# Fitting a minibinder to a Flavobacteriaceae ATPase

How can one small protein complement a surface that mixes a glycine-rich loop, exposed hydrophobic side chains and charged groups? Covering nonpolar surface is generally favorable, but polar groups stripped of water need new partners, and everything has to fit. Here that problem is posed by an ATPase from Flavobacteriaceae, facing a helical minibinder of 93 residues. All structures and binding outcomes below are computed, not measured.

Target sequence: MNSKKVVITGGPGTGKSSIINHLKNLGFTCYDEIARDITLEARQNGIDQLFLSEPLLFSQKLLDGRAEQFHKAHNEGQPAVFLDRGIPDIVAYMEYSGDSYPHHFVEACKTHRYDKVFILAPWRDIFVSDSERYENFEEASAIHDQLVKTYTRFGYDLIDVPFESIEKRTNFLLDTLNLK

Starting binder sequence: MELTKEQEEVLEKLAERIEELEEILRENGGEVDEDFIADVLFLEFSAEEKKLAVEMYNEADPEEYPEEVRNAEILVNAMVEVAPLLNLKGINN

Here is the predicted structure of the unmutated complex.
Amino acid sequence: MNSKKVVITGGPGTGKSSIINHLKNLGFTCYDEIARDITLEARQNGIDQLFLSEPLLFSQKLLDGRAEQFHKAHNEGQPAVFLDRGIPDIVAYMEYSGDSYPHHFVEACKTHRYDKVFILAPWRDIFVSDSERYENFEEASAIHDQLVKTYTRFGYDLIDVPFESIEKRTNFLLDTLNLK
Amino acid sequence: MELTKEQEEVLEKLAERIEELEEILRENGGEVDEDFIADVLFLEFSAEEKKLAVEMYNEADPEEYPEEVRNAEILVNAMVEVAPLLNLKGINN
């Protein structure tokens, strides 16, 4: 019996980390964001900030790590496994930035099919009302829109997580998945 | 190492803003959440300010500048988590 692979994605200012941490505290299996681990490993090998100096290599390491998470999630002994971002996040980033990238990133999105995708939008209220901070909210919103565009391109129907407390947002995920 | 004036200014801004955000979170009944703070800092700090934080994080001795390195790390970690989503122009220069 194969576990459902559930992606939780979102840009900055969305509170995604808090939801992932709450799910772990409830005993669910969650695969963490791996970008920090990749950067730390590269630093141990003499590359201080891999994502700045070699961005395509960084993206390739993300792809490899997220593919590994996908395959491990397939064999979990729980009804669902939560993944902190998915392979399509990588394509969203590269398209948002305007970077060219190898086609195999697109092929990986097609061959690694997640069962559900939840998306968190940026919370306007964390941005104070002045023109500089409002422009930061618009950038966060543009990142959100790119994530929606990219996941939709690959055939996902994204499930919007409502703006609520951490507990209510987590219960929304579990209710939607029939895991309560 | 000796910090440049520009590095000192960014580190002071980081320290002040982190303390302010922590207080806002506590006053509104929230738990202090470093990842939330990191996201706000990422959105608020300019490309040049981010570059200076990266320089501090990479170059400064954490035994000599422990708070400063820790504060820079918060911002650098936010950049790592959102880098797949953003073109961080100006930071590579």

Each trial makes substitutions in the incumbent, the best design so far, and is compared with it. Target residues are always identified as the target's; all others belong to the binder.

## The middle of helix 4

Q: Trial 1 makes V80->A, where valine rests against target A35, T39 and F51. Is the result predicted to bind worse than the starting design?

A: No, it is predicted to bind better, and becomes the incumbent. Alanine keeps only the contact with target F51, while F36 gains one with target G13. A smaller side chain may let the surrounding interface settle more comfortably.

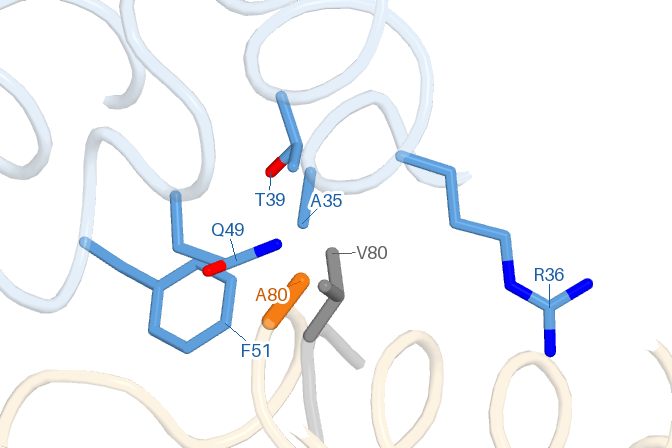
V80->A, with the old side chain gray, the new one orange, and target A35, R36, T39, Q49 and F51 blue. In every panel, a dashed line is a polar contact in that particular model; the text counts only contacts that most of the models share.

Q: Trial 2 makes A80->I, replacing the alanine beside target F51. Does this tighten or loosen the modelled complex?

A: It loosens the modelled complex, so alanine stays. Isoleucine reaches target A35, T39, F51 and F58, but V54, N58 and V76 lose contacts. Its branched bulk probably props the neighboring surfaces apart.

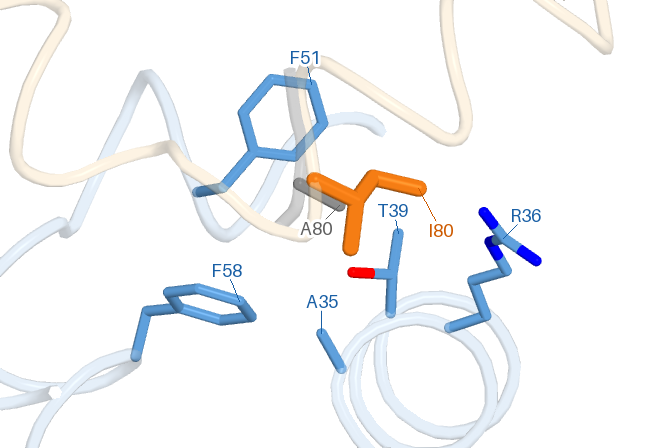
A80->I beside target A35, T39, F51 and F58.

Q: Trial 3 makes V82->F, where valine touches target Y93. Is the predicted effect beneficial, detrimental or neutral?

A: Strongly beneficial, and the substitution is carried forward. Phenylalanine retains target Y93 and reaches target G11 and P12 in the glycine-rich loop, while E81 gains a salt bridge to target K16. The ring likely fills space that valine leaves empty.

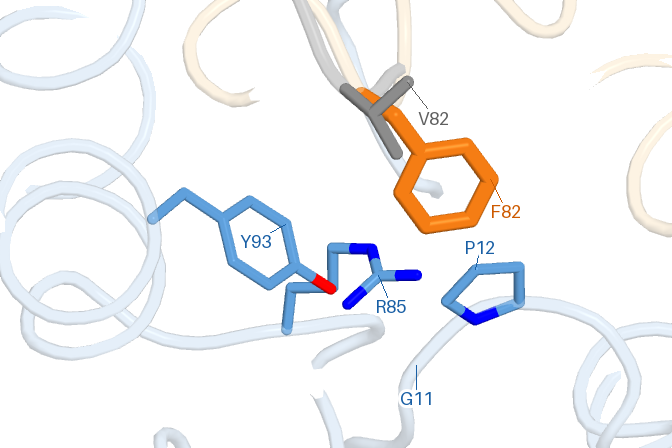
V82->F among target G11, P12, R85 and Y93.

## The tail and the neighboring helices

Q: Trial 4 pairs L88->S with N92->F. L88, late in helix 4, touches target P55; N92, in the tail, has no lasting partner. Is predicted binding worse?

A: No, it is about the same, and the incumbent stands. S88 meets target S97 and hydrogen-bonds to target D99, while F92 lies against target L52. These gains may merely offset the lost leucine packing.

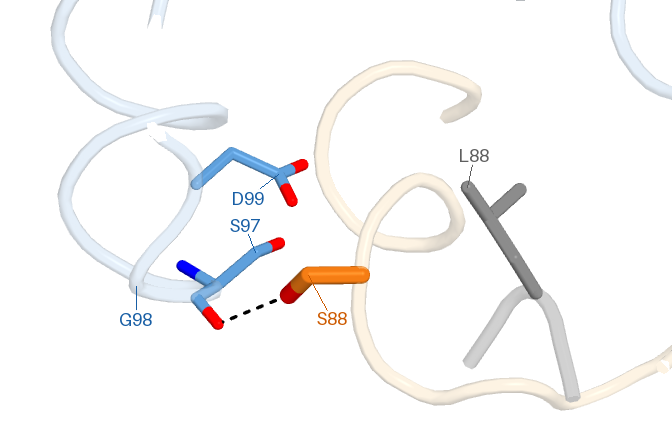
L88->S near target S97, G98 and D99, with the old binder overlaid on the new pose.

Q: Trial 5 makes N58->H in helix 3, where asparagine touches target D48 and hydrogen-bonds to target Q49. Does the modelled complex tighten or loosen?

A: Neither, so asparagine stays. Histidine preserves those interactions, reaches target R43 and hydrogen-bonds to the backbone of target D48. Losses elsewhere, including the bond from D33 to target S18, may cancel the benefit.

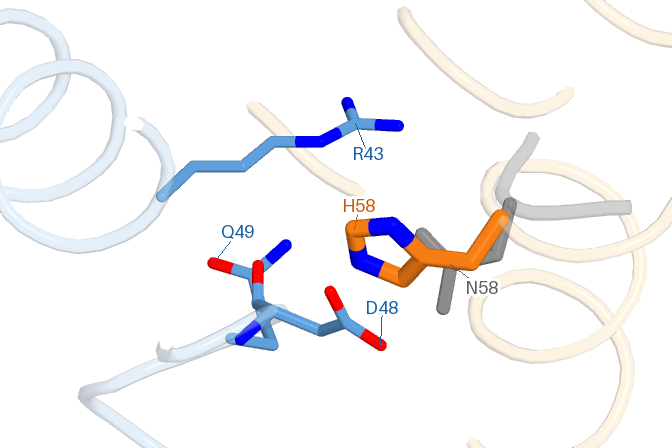
N58->H beside target R43, D48 and Q49.

Q: Trial 6 makes L88->S alone, replacing the leucine against target P55. Is the prediction beneficial, detrimental or neutral?

A: Neutral, and it is not kept. Serine touches target S97 instead, suggesting that leucine's contact in this pose is replaceable.

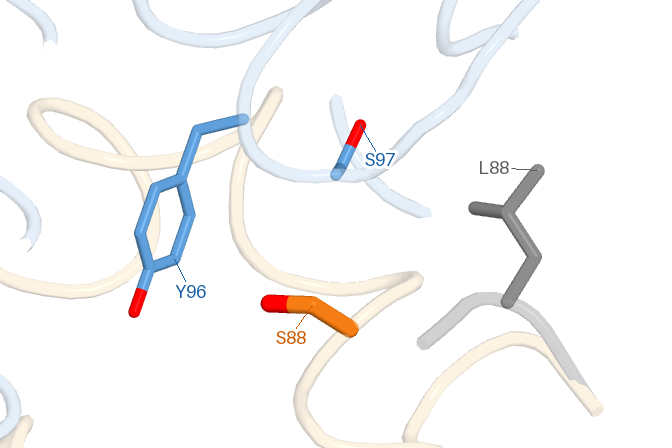
L88->S near target Y96 and S97, with the old binder overlaid on the new pose.

Q: Trial 7 makes D39->L in helix 2. Aspartate sits against target P12 and G13, hydrogen-bonding to the latter's backbone. Is predicted binding worse than the incumbent's?

A: Yes, far worse, so aspartate stays. Leucine touches target P12 and F127, but the hydrogen bond disappears, and F36 and L43 lose contacts with the loop. Such loops often present backbone NH groups that suit a carboxylate, and leucine probably leaves them unsatisfied.

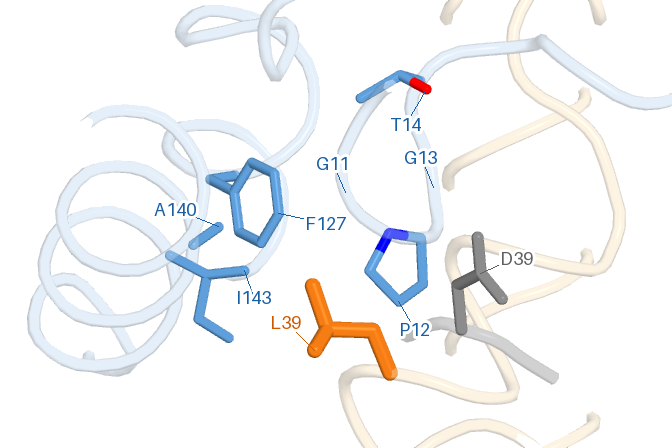
D39->L beside target G11, P12, G13, T14 and F127.

Q: Trial 8 makes N92->F alone, at a tail position without a stable target contact. Does this tighten or loosen the computed complex?

A: Neither, and the incumbent remains. Phenylalanine finds target L52, while P84 loses target M94. An extra contact at the rim may be worth little by itself.

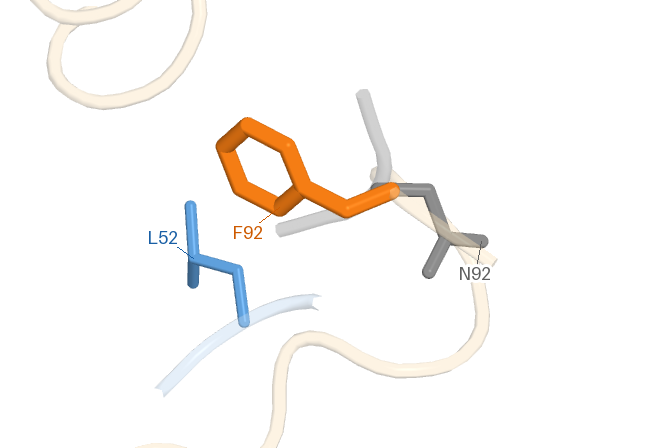
N92->F beside target L52.

Q: Trial 9 makes L25->F in helix 1, where leucine has no persistent target partner. Which label fits the prediction: beneficial, detrimental or neutral?

A: Neutral, so leucine stays. Phenylalanine also finds no lasting partner, and its larger surface presumably goes unused.

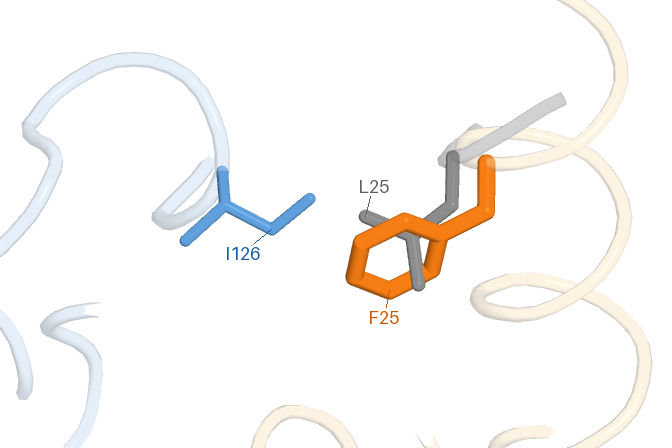
L25->F shown with target I126.

## Around the target's F51 and L52

Q: Trial 10 makes A83->M in helix 4, where alanine nestles against target F51 and F58. Is this predicted to be a worse binder?

A: Yes, much worse, and it is discarded. Methionine keeps target F51 but loses target F58, and P84 loses its backbone hydrogen bond to target S97. The space appears too shallow for a long side chain, even a hydrophobic one.

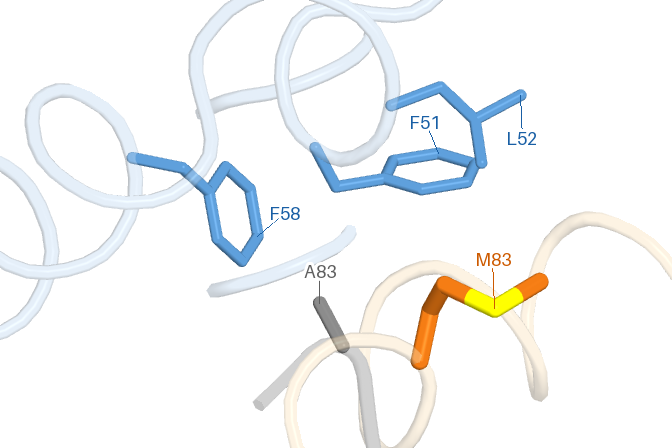
A83->M beside target F51, L52 and F58.

Q: Trial 11 combines A80->L and E81->I. A80 touches target A35 and F51; E81 forms salt bridges with target K16 and R85, close to the like-charged target E33. Does the modelled complex tighten or loosen?

A: It loosens greatly in the model, and neither substitution is kept. L80 adds target R36 and T39, while I81 touches only target E33. Crowding and lost salt bridges are both plausible causes, which this trial cannot separate.

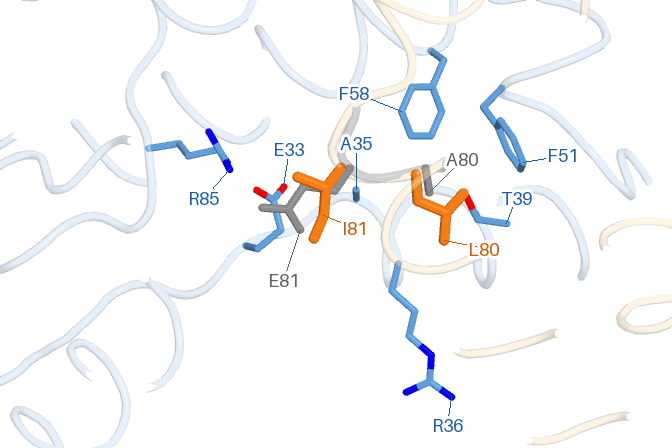
A80->L and E81->I among target E33, A35, R36, T39, F51 and R85.

Q: Trial 12 combines K89->F, at the end of helix 4, with N92->F. Neither old residue holds a target contact. Is the pair predicted to be beneficial, detrimental or neutral?

A: Beneficial, and both join the incumbent. F92 covers target L52 and P55, V54 gains target Q49, and P84 trades target M94 for target L62. Since N92->F alone is neutral, K89->F seems to contribute, independently or in concert. F89 has no lasting target contact to explain how.

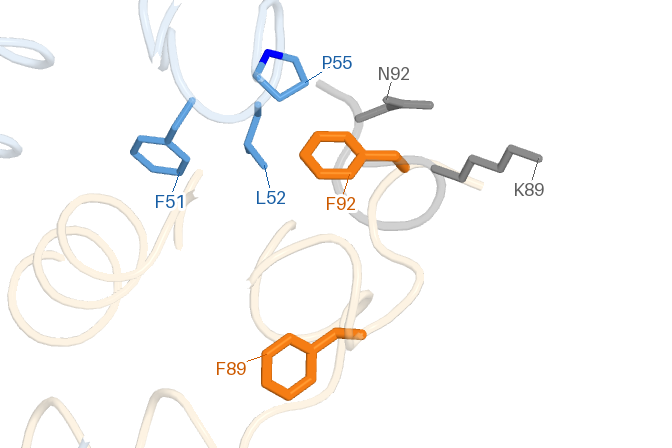
K89->F and N92->F with target F51, L52 and P55, the old binder overlaid on the new pose.

Q: Trial 13 pairs L21->V with N58->M. L21, in helix 1, has no regular target partner; N58 touches target D48 and hydrogen-bonds to target Q49. Is predicted binding worse?

A: Yes, so the incumbent stands. M58 touches the same residues without the hydrogen bond, and V21 remains out of contact. The missing bond may matter, but so may altered packing within the binder around V21.

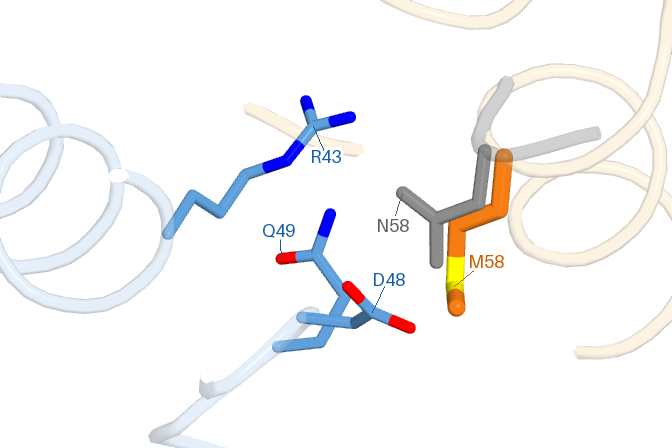
N58->M beside target R43, D48 and Q49.

Q: Trial 14 makes V76->D in helix 4, where valine leans on target F51. Does the computed complex tighten or loosen?

A: The computed complex loosens sharply, so valine stays. Aspartate forms a salt bridge with target R43, but the pose shifts and V54 leaves target Q49 and L52. The new charge pair apparently cannot repay the disrupted packing.

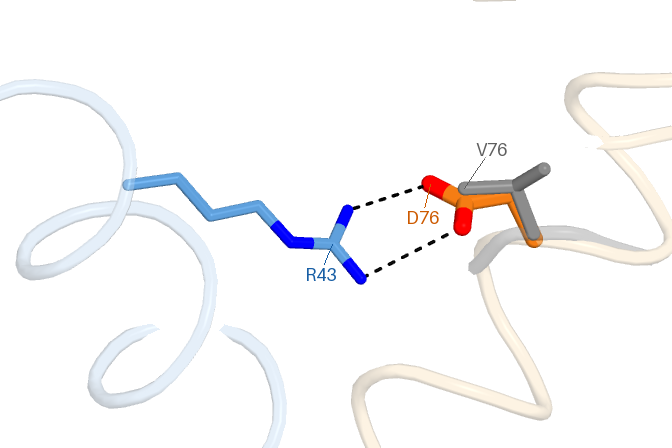
V76->D near target R43, with the old binder overlaid on the new pose.

## Helix 2 and the far end of helix 4

Q: Trial 15 makes L43->H in helix 2, where leucine sits among target P12, F127, N136, E139 and A140. Is the expected effect beneficial, detrimental or neutral?

A: Severely detrimental, and leucine stays. Histidine has the same neighbors, so its contacts do not explain the result. Burying a polar ring in this partly hydrophobic pocket may be costly.

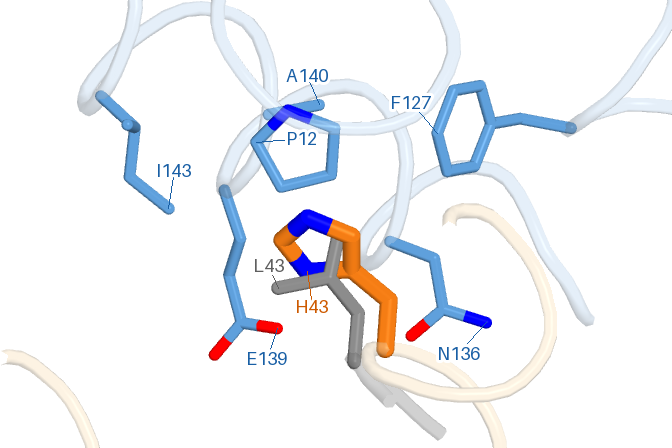
L43->H among target P12, F127, N136, E139 and A140.

Q: Trial 16 makes N87->Q in helix 4, where asparagine touches and hydrogen-bonds to target D99. Is the variant predicted to bind worse?

A: No, about the same, and it is not adopted. Glutamine only grazes target S97 and D99, suggesting that the hydrogen bond contributes little, perhaps because water can replace it.

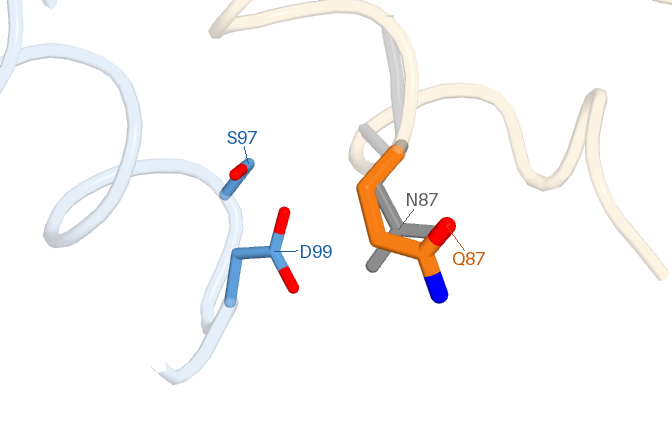
N87->Q beside target S97 and D99.

Q: Trial 17 pairs E31->S with N87->H. E31, in the loop before helix 2, brushes target S165 and I166; N87 hydrogen-bonds to target D99. Does the modelled complex tighten or loosen?

A: It loosens in the model, and both are dropped. S31 skims target S18 and I166, and H87 keeps the bond to target D99. Packing lost elsewhere, including V76 against target F51, may be responsible, but neither substitution can be singled out.

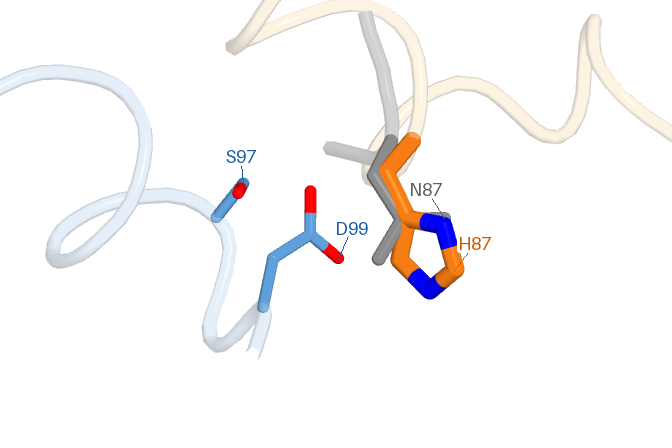
N87->H beside target S97 and D99.

Q: Trial 18 combines L43->T and L88->Y. L43 contacts target P12, F127, N136, E139 and A140; L88, in this incumbent, touches target Y96 and E139. Is the prediction beneficial, detrimental or neutral?

A: Strongly detrimental, so the incumbent stands. The pose shifts: T43 retains only target F127, while Y88 meets target Y93 and M94 and hydrogen-bonds to target S59. Threonine may underfill its pocket, tyrosine may displace the binder, or both.

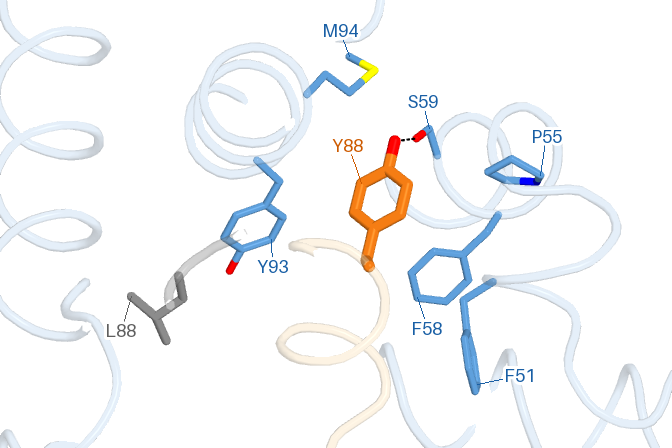
L88->Y near target S59, Y93 and M94, with the old binder overlaid on the new pose.

## The whole interface

The best design comes from trial 12. It carries V80->A, V82->F, K89->F and N92->F, and is predicted to bind far better than the start, with a confidently modelled interface.

Its sequence: MELTKEQEEVLEKLAERIEELEEILRENGGEVDEDFIADVLFLEFSAEEKKLAVEMYNEADPEEYPEEVRNAEILVNAMAEFAPLLNLFGIFN

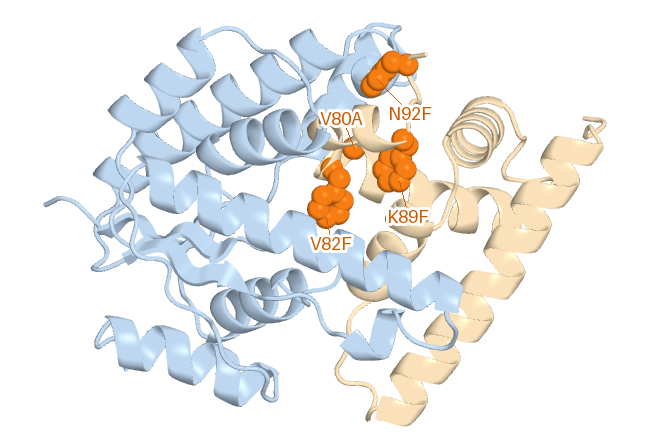
The final complex, with the target pale blue, the binder pale orange, and side chains that differ from the start as orange spheres.

The predictions favor an interface carried by helices 2 and 4. Around the target's glycine-rich loop, they favor an aromatic ring at binder position 82, a hydrogen-bonding aspartate at 39 and a nonpolar leucine at 43. Against target F51, they favor small alanines at 80 and 83 and a hydrophobic valine at 76. Keeping the salt bridges of E81 and a hydrogen-bonding residue at 58 looks prudent, though that evidence comes from paired substitutions. Phenylalanines at 89 and 92 are favored together, while 25, 87 and 88 tolerate the single substitutions tried.

The predictions disfavor bulk at 80 or 83, a negative charge at 76, a polar side chain at 43 and a hydrophobic one at 39. Added contacts appear to help only when the rest of the interface stays well seated.